# Nanobody changes against a Reyranella copper-binding protein

The target is a copper-binding protein from Reyranella: MIQEKAAPTDEPLASGRVVAVDRAASRITLEYRPIPALFLEGGTRIFHVDDPTSLKGLGPGDKVRFEVERDGRSYTIVRLVNSN

The starting nanobody, numbered sequentially along its chain: QVQLQESGGGLVQPGGSLRLSCAASGTSGLSWLMGWYRQAPGKERELVASITSDGDTYYAESVEGRFTISRDNVKNTLYLQMNSLKPEDTAMYYCRDLETGSWGQGTQVTVSS

Predicted starting complex, target first:
């Protein structure tokens, strides 16, 4: 019998600041702090965003928290929240 | 493929101004997102300013109000107007195409009396 239990979902998200938003292409450019779990040093990168509704209301200078999944050499944001 | 060449750096006194240029050549010219970075000795490169093809701009807090990024999509040239320069602005300045990740070779800005 497989027993499932709810896991805590309060793992730290990555942190960044919005540099640019490309709503038509569902992309966001972030200046971000290191993400050790993905072996990413901090920097600036254009990310694809899974759910483009999360881009609503974001603009340059906004602070965000986010979760990234690696797909080969690409990175996709699967969770993105404004933290201003 | 894009090639980026910066110019306009130099030695300037505190309070002075400089205008940097970055000429983009190759098949595409300037991309959707272009930026200026700088690197002072012993420090990592940091983003100074960026601009989209639509004209949306971003500035690092340390330069906001003093630096202005602009672009000429006809001439495929990116600019950085730097006013009220401080010794802390001394660095190698790099043009970058943030779509492709391409870097220019850099132009030195030195602010010293």
């Amino acid at each position: 019998m497989i027993q499932e239990k709810a896991a805590p979902t309060d793992e730290p998200l990555a942190s960044g600041r919005v540099v640019a938003v490309d709503r038509a292409a569902s992309r966001i450019t972030l200046e971000y702090r290191p993400i050790p779990a993905l072996f990413l040093e901090g920097g600036t990168r254009i990310f694809h965003v899974d759910d483009p509704t999360s881009l609503k209301g974001l603009g340059p200078g906004d602070k965000v928290r986010f979760e990234v999944e690696r797909d080969g050499r690409s990175y996709t944001i699967v969770r993105l929240v404004n933290s201003n | 493929q894009v090639q980026l060449q910066e110019s306009g750096g130099g030695l300037v006194q505190p309070g002075g101004s400089l205008r940097l240029s970055c000429a983009a050549s190759g098949t595409s010219g300037l991309s959707w997102l272009m930026g200026w970075y700088r690197q002072a000795p012993g420090k990592e490169r940091e983003l100074v300013a960026s601009i989209t093809s639509d004209g949306d701009t971003y500035y690092a807090e340390s330069v906001e109000g003093r630096f202005t990024i602009s672009r000429d999509n006809v001439k495929n040239t990116l600019y950085l107007q730097m006013n009220s320069l401080k010794p802390e602005d001394t660095a190698m300045y790099y043009c970058r195409d943030l779509e492709t990740g391409s870097w220019g070779q850099g132009t030195q800005v030195t602010v010293s009396s």

All structures and effects on binding here come from predicting and scoring complexes, not from measurement.

## Trial 1: E to Y at position 99

Problem: What does changing E to Y at position 99, in the binder's CDR3, do?

Solution: It is predicted to impair binding severely, so the starting design remains the reference. E99 forms a salt bridge with the target's R27. With tyrosine, the model cannot place the binder reliably, probably because the negative charge is gone.

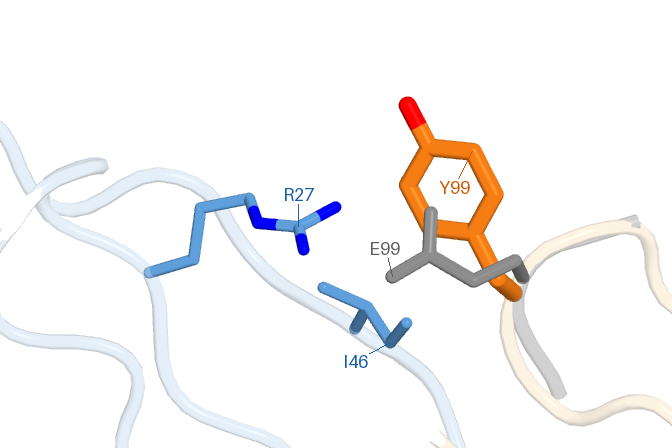
E to Y at position 99, overlaid on the earlier pose, with the old side chain gray, the new one orange and target R27 and I46 blue. Dashes in these pictures mark polar contacts in a single prediction; the text counts only contacts that most of the models share.

## Trial 2: L to I at position 98

Problem: Does L to I at position 98, also in CDR3, matter?

Solution: The score hardly moves, and the reference stays. L98 rests against the target's T44, whereas isoleucine only grazes target I46. Elsewhere, the binder's Y58 gains contact with target G61, without net benefit.

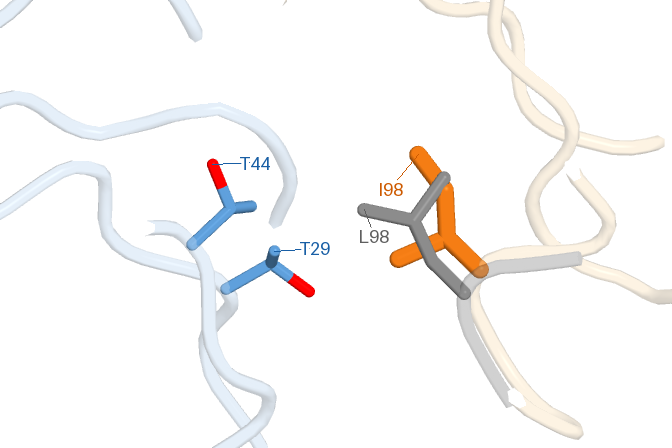
L to I at position 98, with target T29 and T44.

## Trial 3: S to Y at position 50

Problem: How does S to Y at position 50, in CDR2, fare?

Solution: It is computed to be highly unfavorable and is dropped. Serine lightly brushes the target's V19, while tyrosine leaves no dependable binding arrangement. Its ring may be too large for the space.

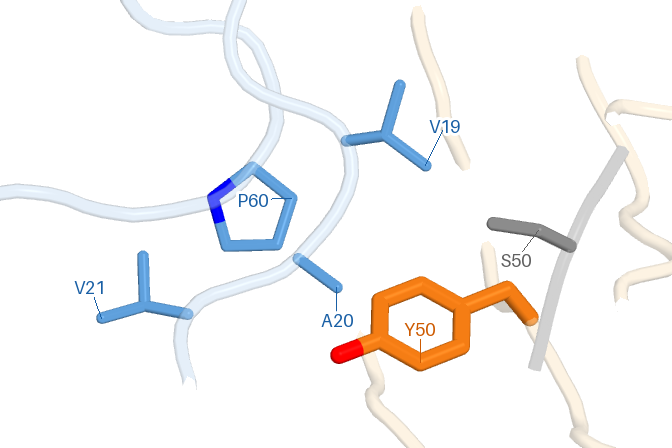
S to Y at position 50, with target V19, A20, V21 and P60.

## Trial 4: S to T at position 50

Problem: What about S to T at position 50?

Solution: This change is predicted to improve binding and joins the reference. Threonine keeps the hydroxyl and adds a methyl group, and the light touch on target V19 becomes real packing. The binder's W32 and L33 also gain contact with target I46. A little extra bulk seems to fill a gap beside the nonpolar valine.

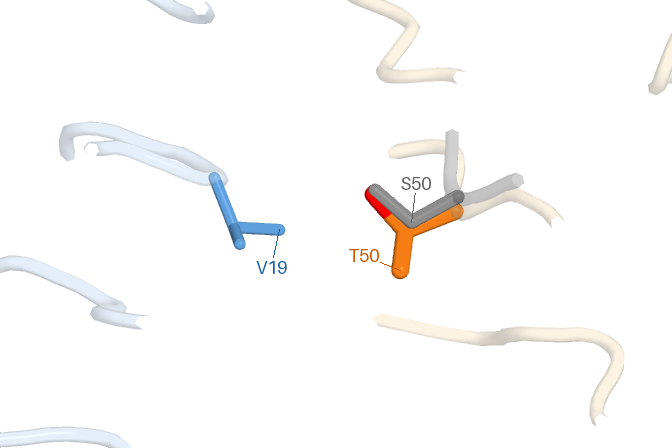
S to T at position 50, with target V19.

## Trial 5: R to K at position 96

Problem: What follows from R to K at position 96, in CDR3?

Solution: The change is computed to be neutral and is not kept. Arginine only skims the target's T44, and lysine, also positive, finds no lasting partner. The binder's W32 loses target I46 at little apparent cost.

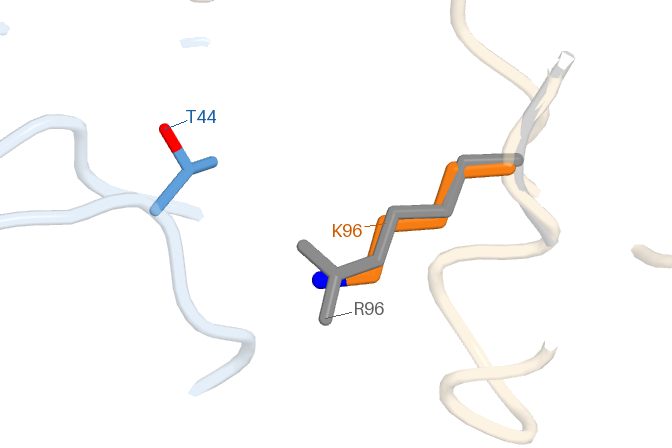
R to K at position 96, with target T44.

## Trial 6: Y to T at position 58

Problem: How does the design respond to Y to T at position 58, in CDR2?

Solution: It is far less likely to bind, by the model, so tyrosine stays. Y58 lies against the target's R17, V18, V19 and P60 and hydrogen-bonds to its E31. Threonine is probably too short to span this patch, and the binder's placement becomes uncertain.

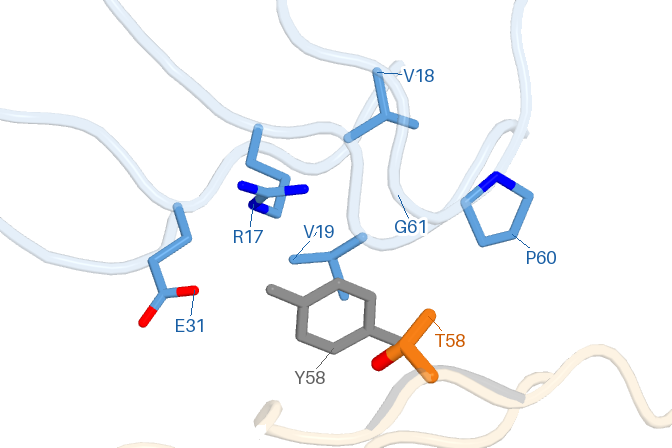
Y to T at position 58, overlaid on the earlier pose, with target R17, V18, V19, E31, P60 and G61.

## Trial 7: E to I at position 99

Problem: What is the effect of E to I at position 99?

Solution: The variant is much inferior by the score and is set aside. In the reference, E99 pairs with target R27 and leans on target I46. Isoleucine could offer nonpolar contact but no salt bridge, which may be why no convincing complex emerges.

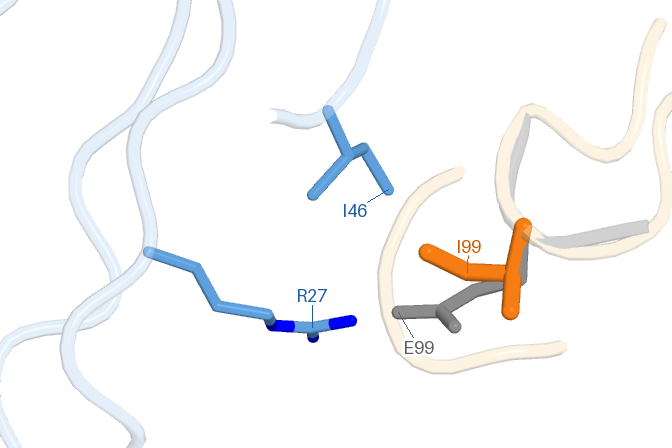
E to I at position 99, overlaid on the earlier pose, with target R27 and I46.

## Trial 8: Y to D at position 58

Problem: Where does Y to D at position 58 lead?

Solution: It is predicted to impair binding greatly, and the reference holds. The model finds no trustworthy fit. Aspartate lacks the ring that covers target R17 through V19, and its charge may repel target E31, tyrosine's hydrogen-bond partner.

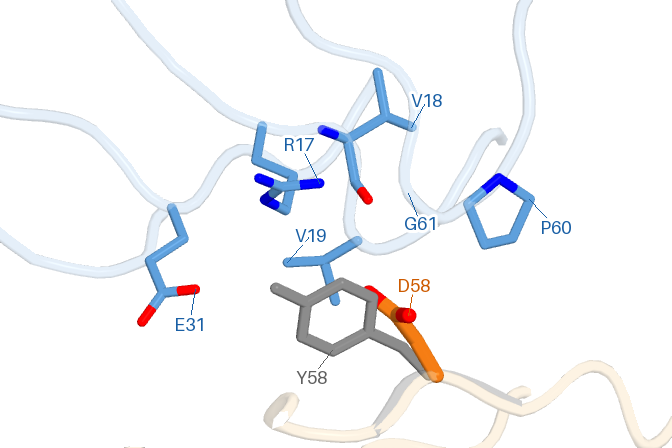
Y to D at position 58, overlaid on the earlier pose, with target R17, V18, V19, E31, P60 and G61.

## Trial 9: L to F at position 98

Problem: Does L to F at position 98 shift the prediction?

Solution: The variant is about as likely to bind, by the model, so leucine remains. Phenylalanine keeps the contact with target T44 and adds target I46, but the binder's W32 and E99 both lose I46. The gain and losses may cancel.

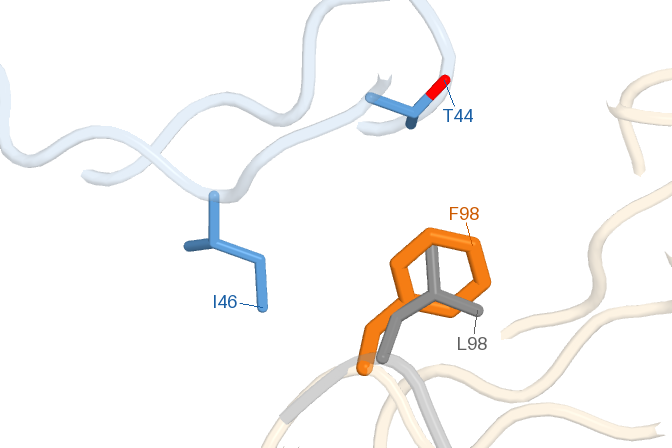
L to F at position 98, with target T44 and I46.

## Trial 10: L to Q at position 33

Problem: What happens with L to Q at position 33, in CDR1?

Solution: The change is computed to be strongly unfavorable and is discarded. L33 nestles among the target's A20, T29 and I46. Glutamine's polar amide probably suits this largely nonpolar patch poorly, and the binder is no longer placed with confidence.

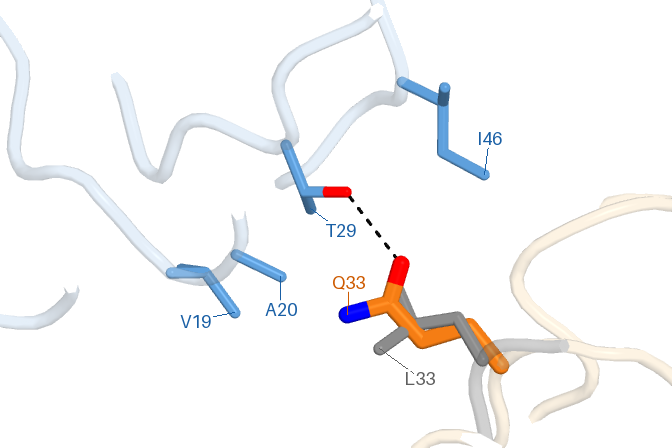
L to Q at position 33, with target V19, A20, T29 and I46.

## Trial 11: L to I at position 33

Problem: And L to I at position 33?

Solution: By the score it is level with the reference, which stays. Isoleucine holds target T29 and I46 but gives up A20, while the binder's W32 loses I46. Taken with glutamine, this suggests that nonpolar character matters more here than exact shape.

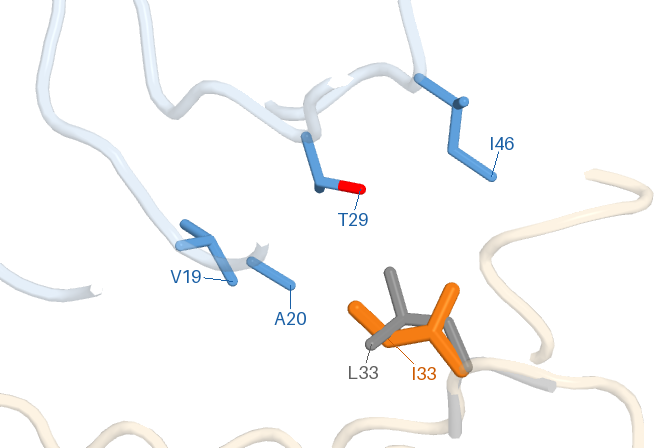
L to I at position 33, with target V19, A20, T29 and I46.

## Trial 12: W to D at position 32

Problem: What comes of W to D at position 32, in CDR1?

Solution: Binding becomes much less likely, by the model, and tryptophan is retained. W32 covers the target's V21, D22 and I46, whereas aspartate yields no reliable complex. Both the loss of a broad ring and a negative charge near D22 could contribute.

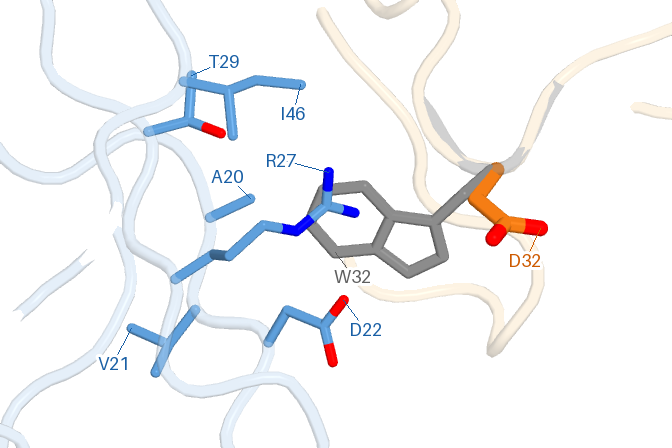
W to D at position 32, overlaid on the earlier pose, with target A20, V21, D22, R27, T29 and I46.

## Trial 13: E to F at position 99

Problem: How does E to F at position 99 compare with the reference?

Solution: It is far inferior by the score and is not adopted. Glutamate's contacts with target R27 and I46 give way to an uncertain placement. Phenylalanine, like tyrosine and isoleucine, is uncharged, which again points to the salt bridge.

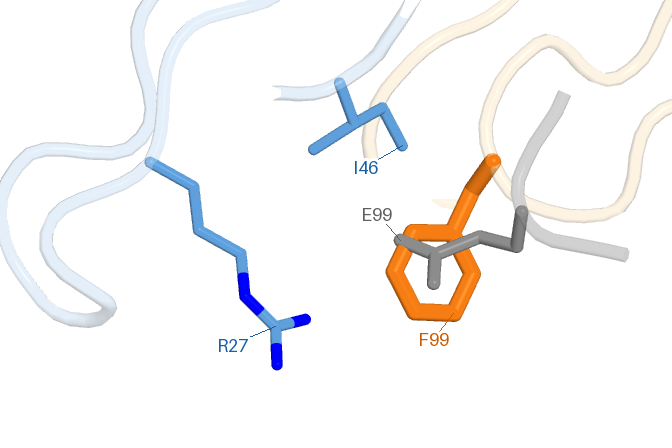
E to F at position 99, with target R27 and I46.

## Trial 14: D to S at position 56

Problem: What does D to S at position 56, in CDR2, bring?

Solution: It is computed to be favorable and is carried forward alongside T50. Aspartate has no consistent target contact, and serine only brushes the loop residue P60 of the target. So light a touch does not explain the gain, though removing a charge at the interface's edge might help.

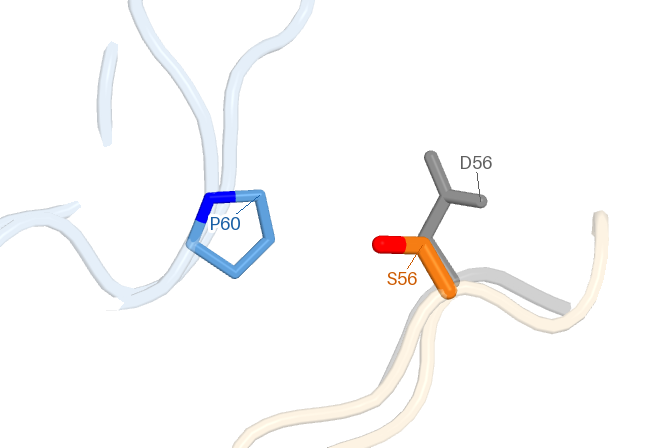
D to S at position 56, with target P60.

## Trial 15: Y to W at position 58

Problem: How does Y to W at position 58 turn out?

Solution: It is predicted to impair binding sharply, leaving the reference unchanged. Y58 now sits against target R17, V18 and V19, still hydrogen-bonded to target E31. Tryptophan gives no credible docking. It is aromatic but bulkier and lacks the hydroxyl, so a ring alone appears insufficient.

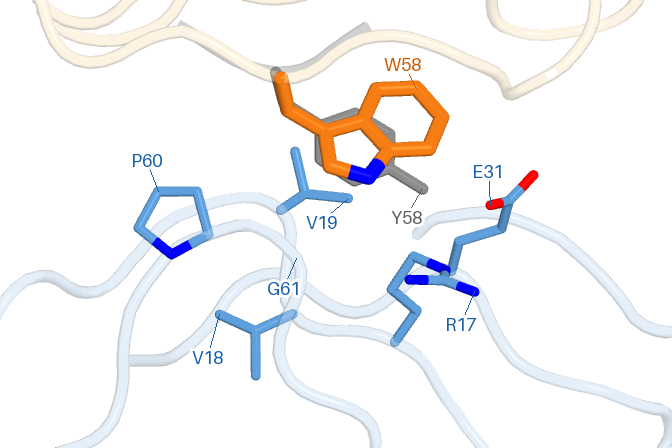
Y to W at position 58, with target R17, V18, V19, E31, P60 and G61.

## Trial 16: L to F at position 98

Problem: With S56 in the binder, what does L to F at position 98 do?

Solution: Predicted binding is essentially unchanged, and leucine stays. Phenylalanine again reaches target I46 as well as T44, while the binder's E99 loses I46, in what looks like another even trade.

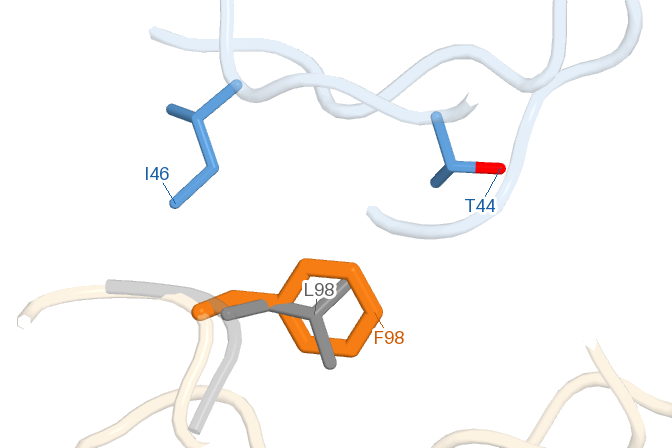
L to F at position 98, shown with target T44 and I46.

## The design with S to T at position 50 and D to S at position 56

The best design carries these two changes and is superior to the start by the score. Its interface is predicted with moderate confidence.

Final sequence: QVQLQESGGGLVQPGGSLRLSCAASGTSGLSWLMGWYRQAPGKERELVATITSDGSTYYAESVEGRFTISRDNVKNTLYLQMNSLKPEDTAMYYCRDLETGSWGQGTQVTVSS

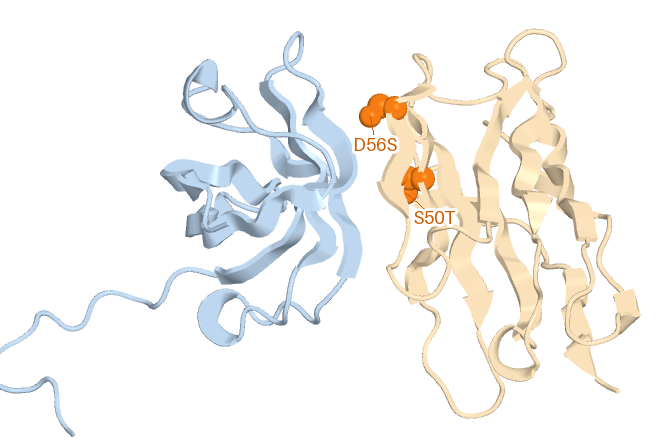
The whole final complex, with the target pale blue, the binder pale orange and the binder's T50 and S56 as orange spheres.

## What this target wants from a binder

The modelled site lies mostly on the target's strands, and the binder's W32, L33, Y58 and E99 carry the interface. The predictions favor tyrosine at 58, covering target R17 through V19 and hydrogen-bonding to E31, and glutamate at 99, facing target R27. They favor a nonpolar side chain, leucine or isoleucine, at 33, and tryptophan at 32, although its only comparison is with aspartate.

Around this core, they prefer threonine at 50 against target V19, and serine over aspartate at 56. Position 98 accepts leucine, isoleucine or phenylalanine, and 96 accepts arginine or lysine. The binder's framework residue E61 forms a salt bridge with target R17 in the final model, but no trial tests its importance.

The predictions argue against a large ring at 50, glutamine at 33, aspartate at 32, an uncharged replacement at 99, and trading Y58 for either a short polar side chain or a larger ring.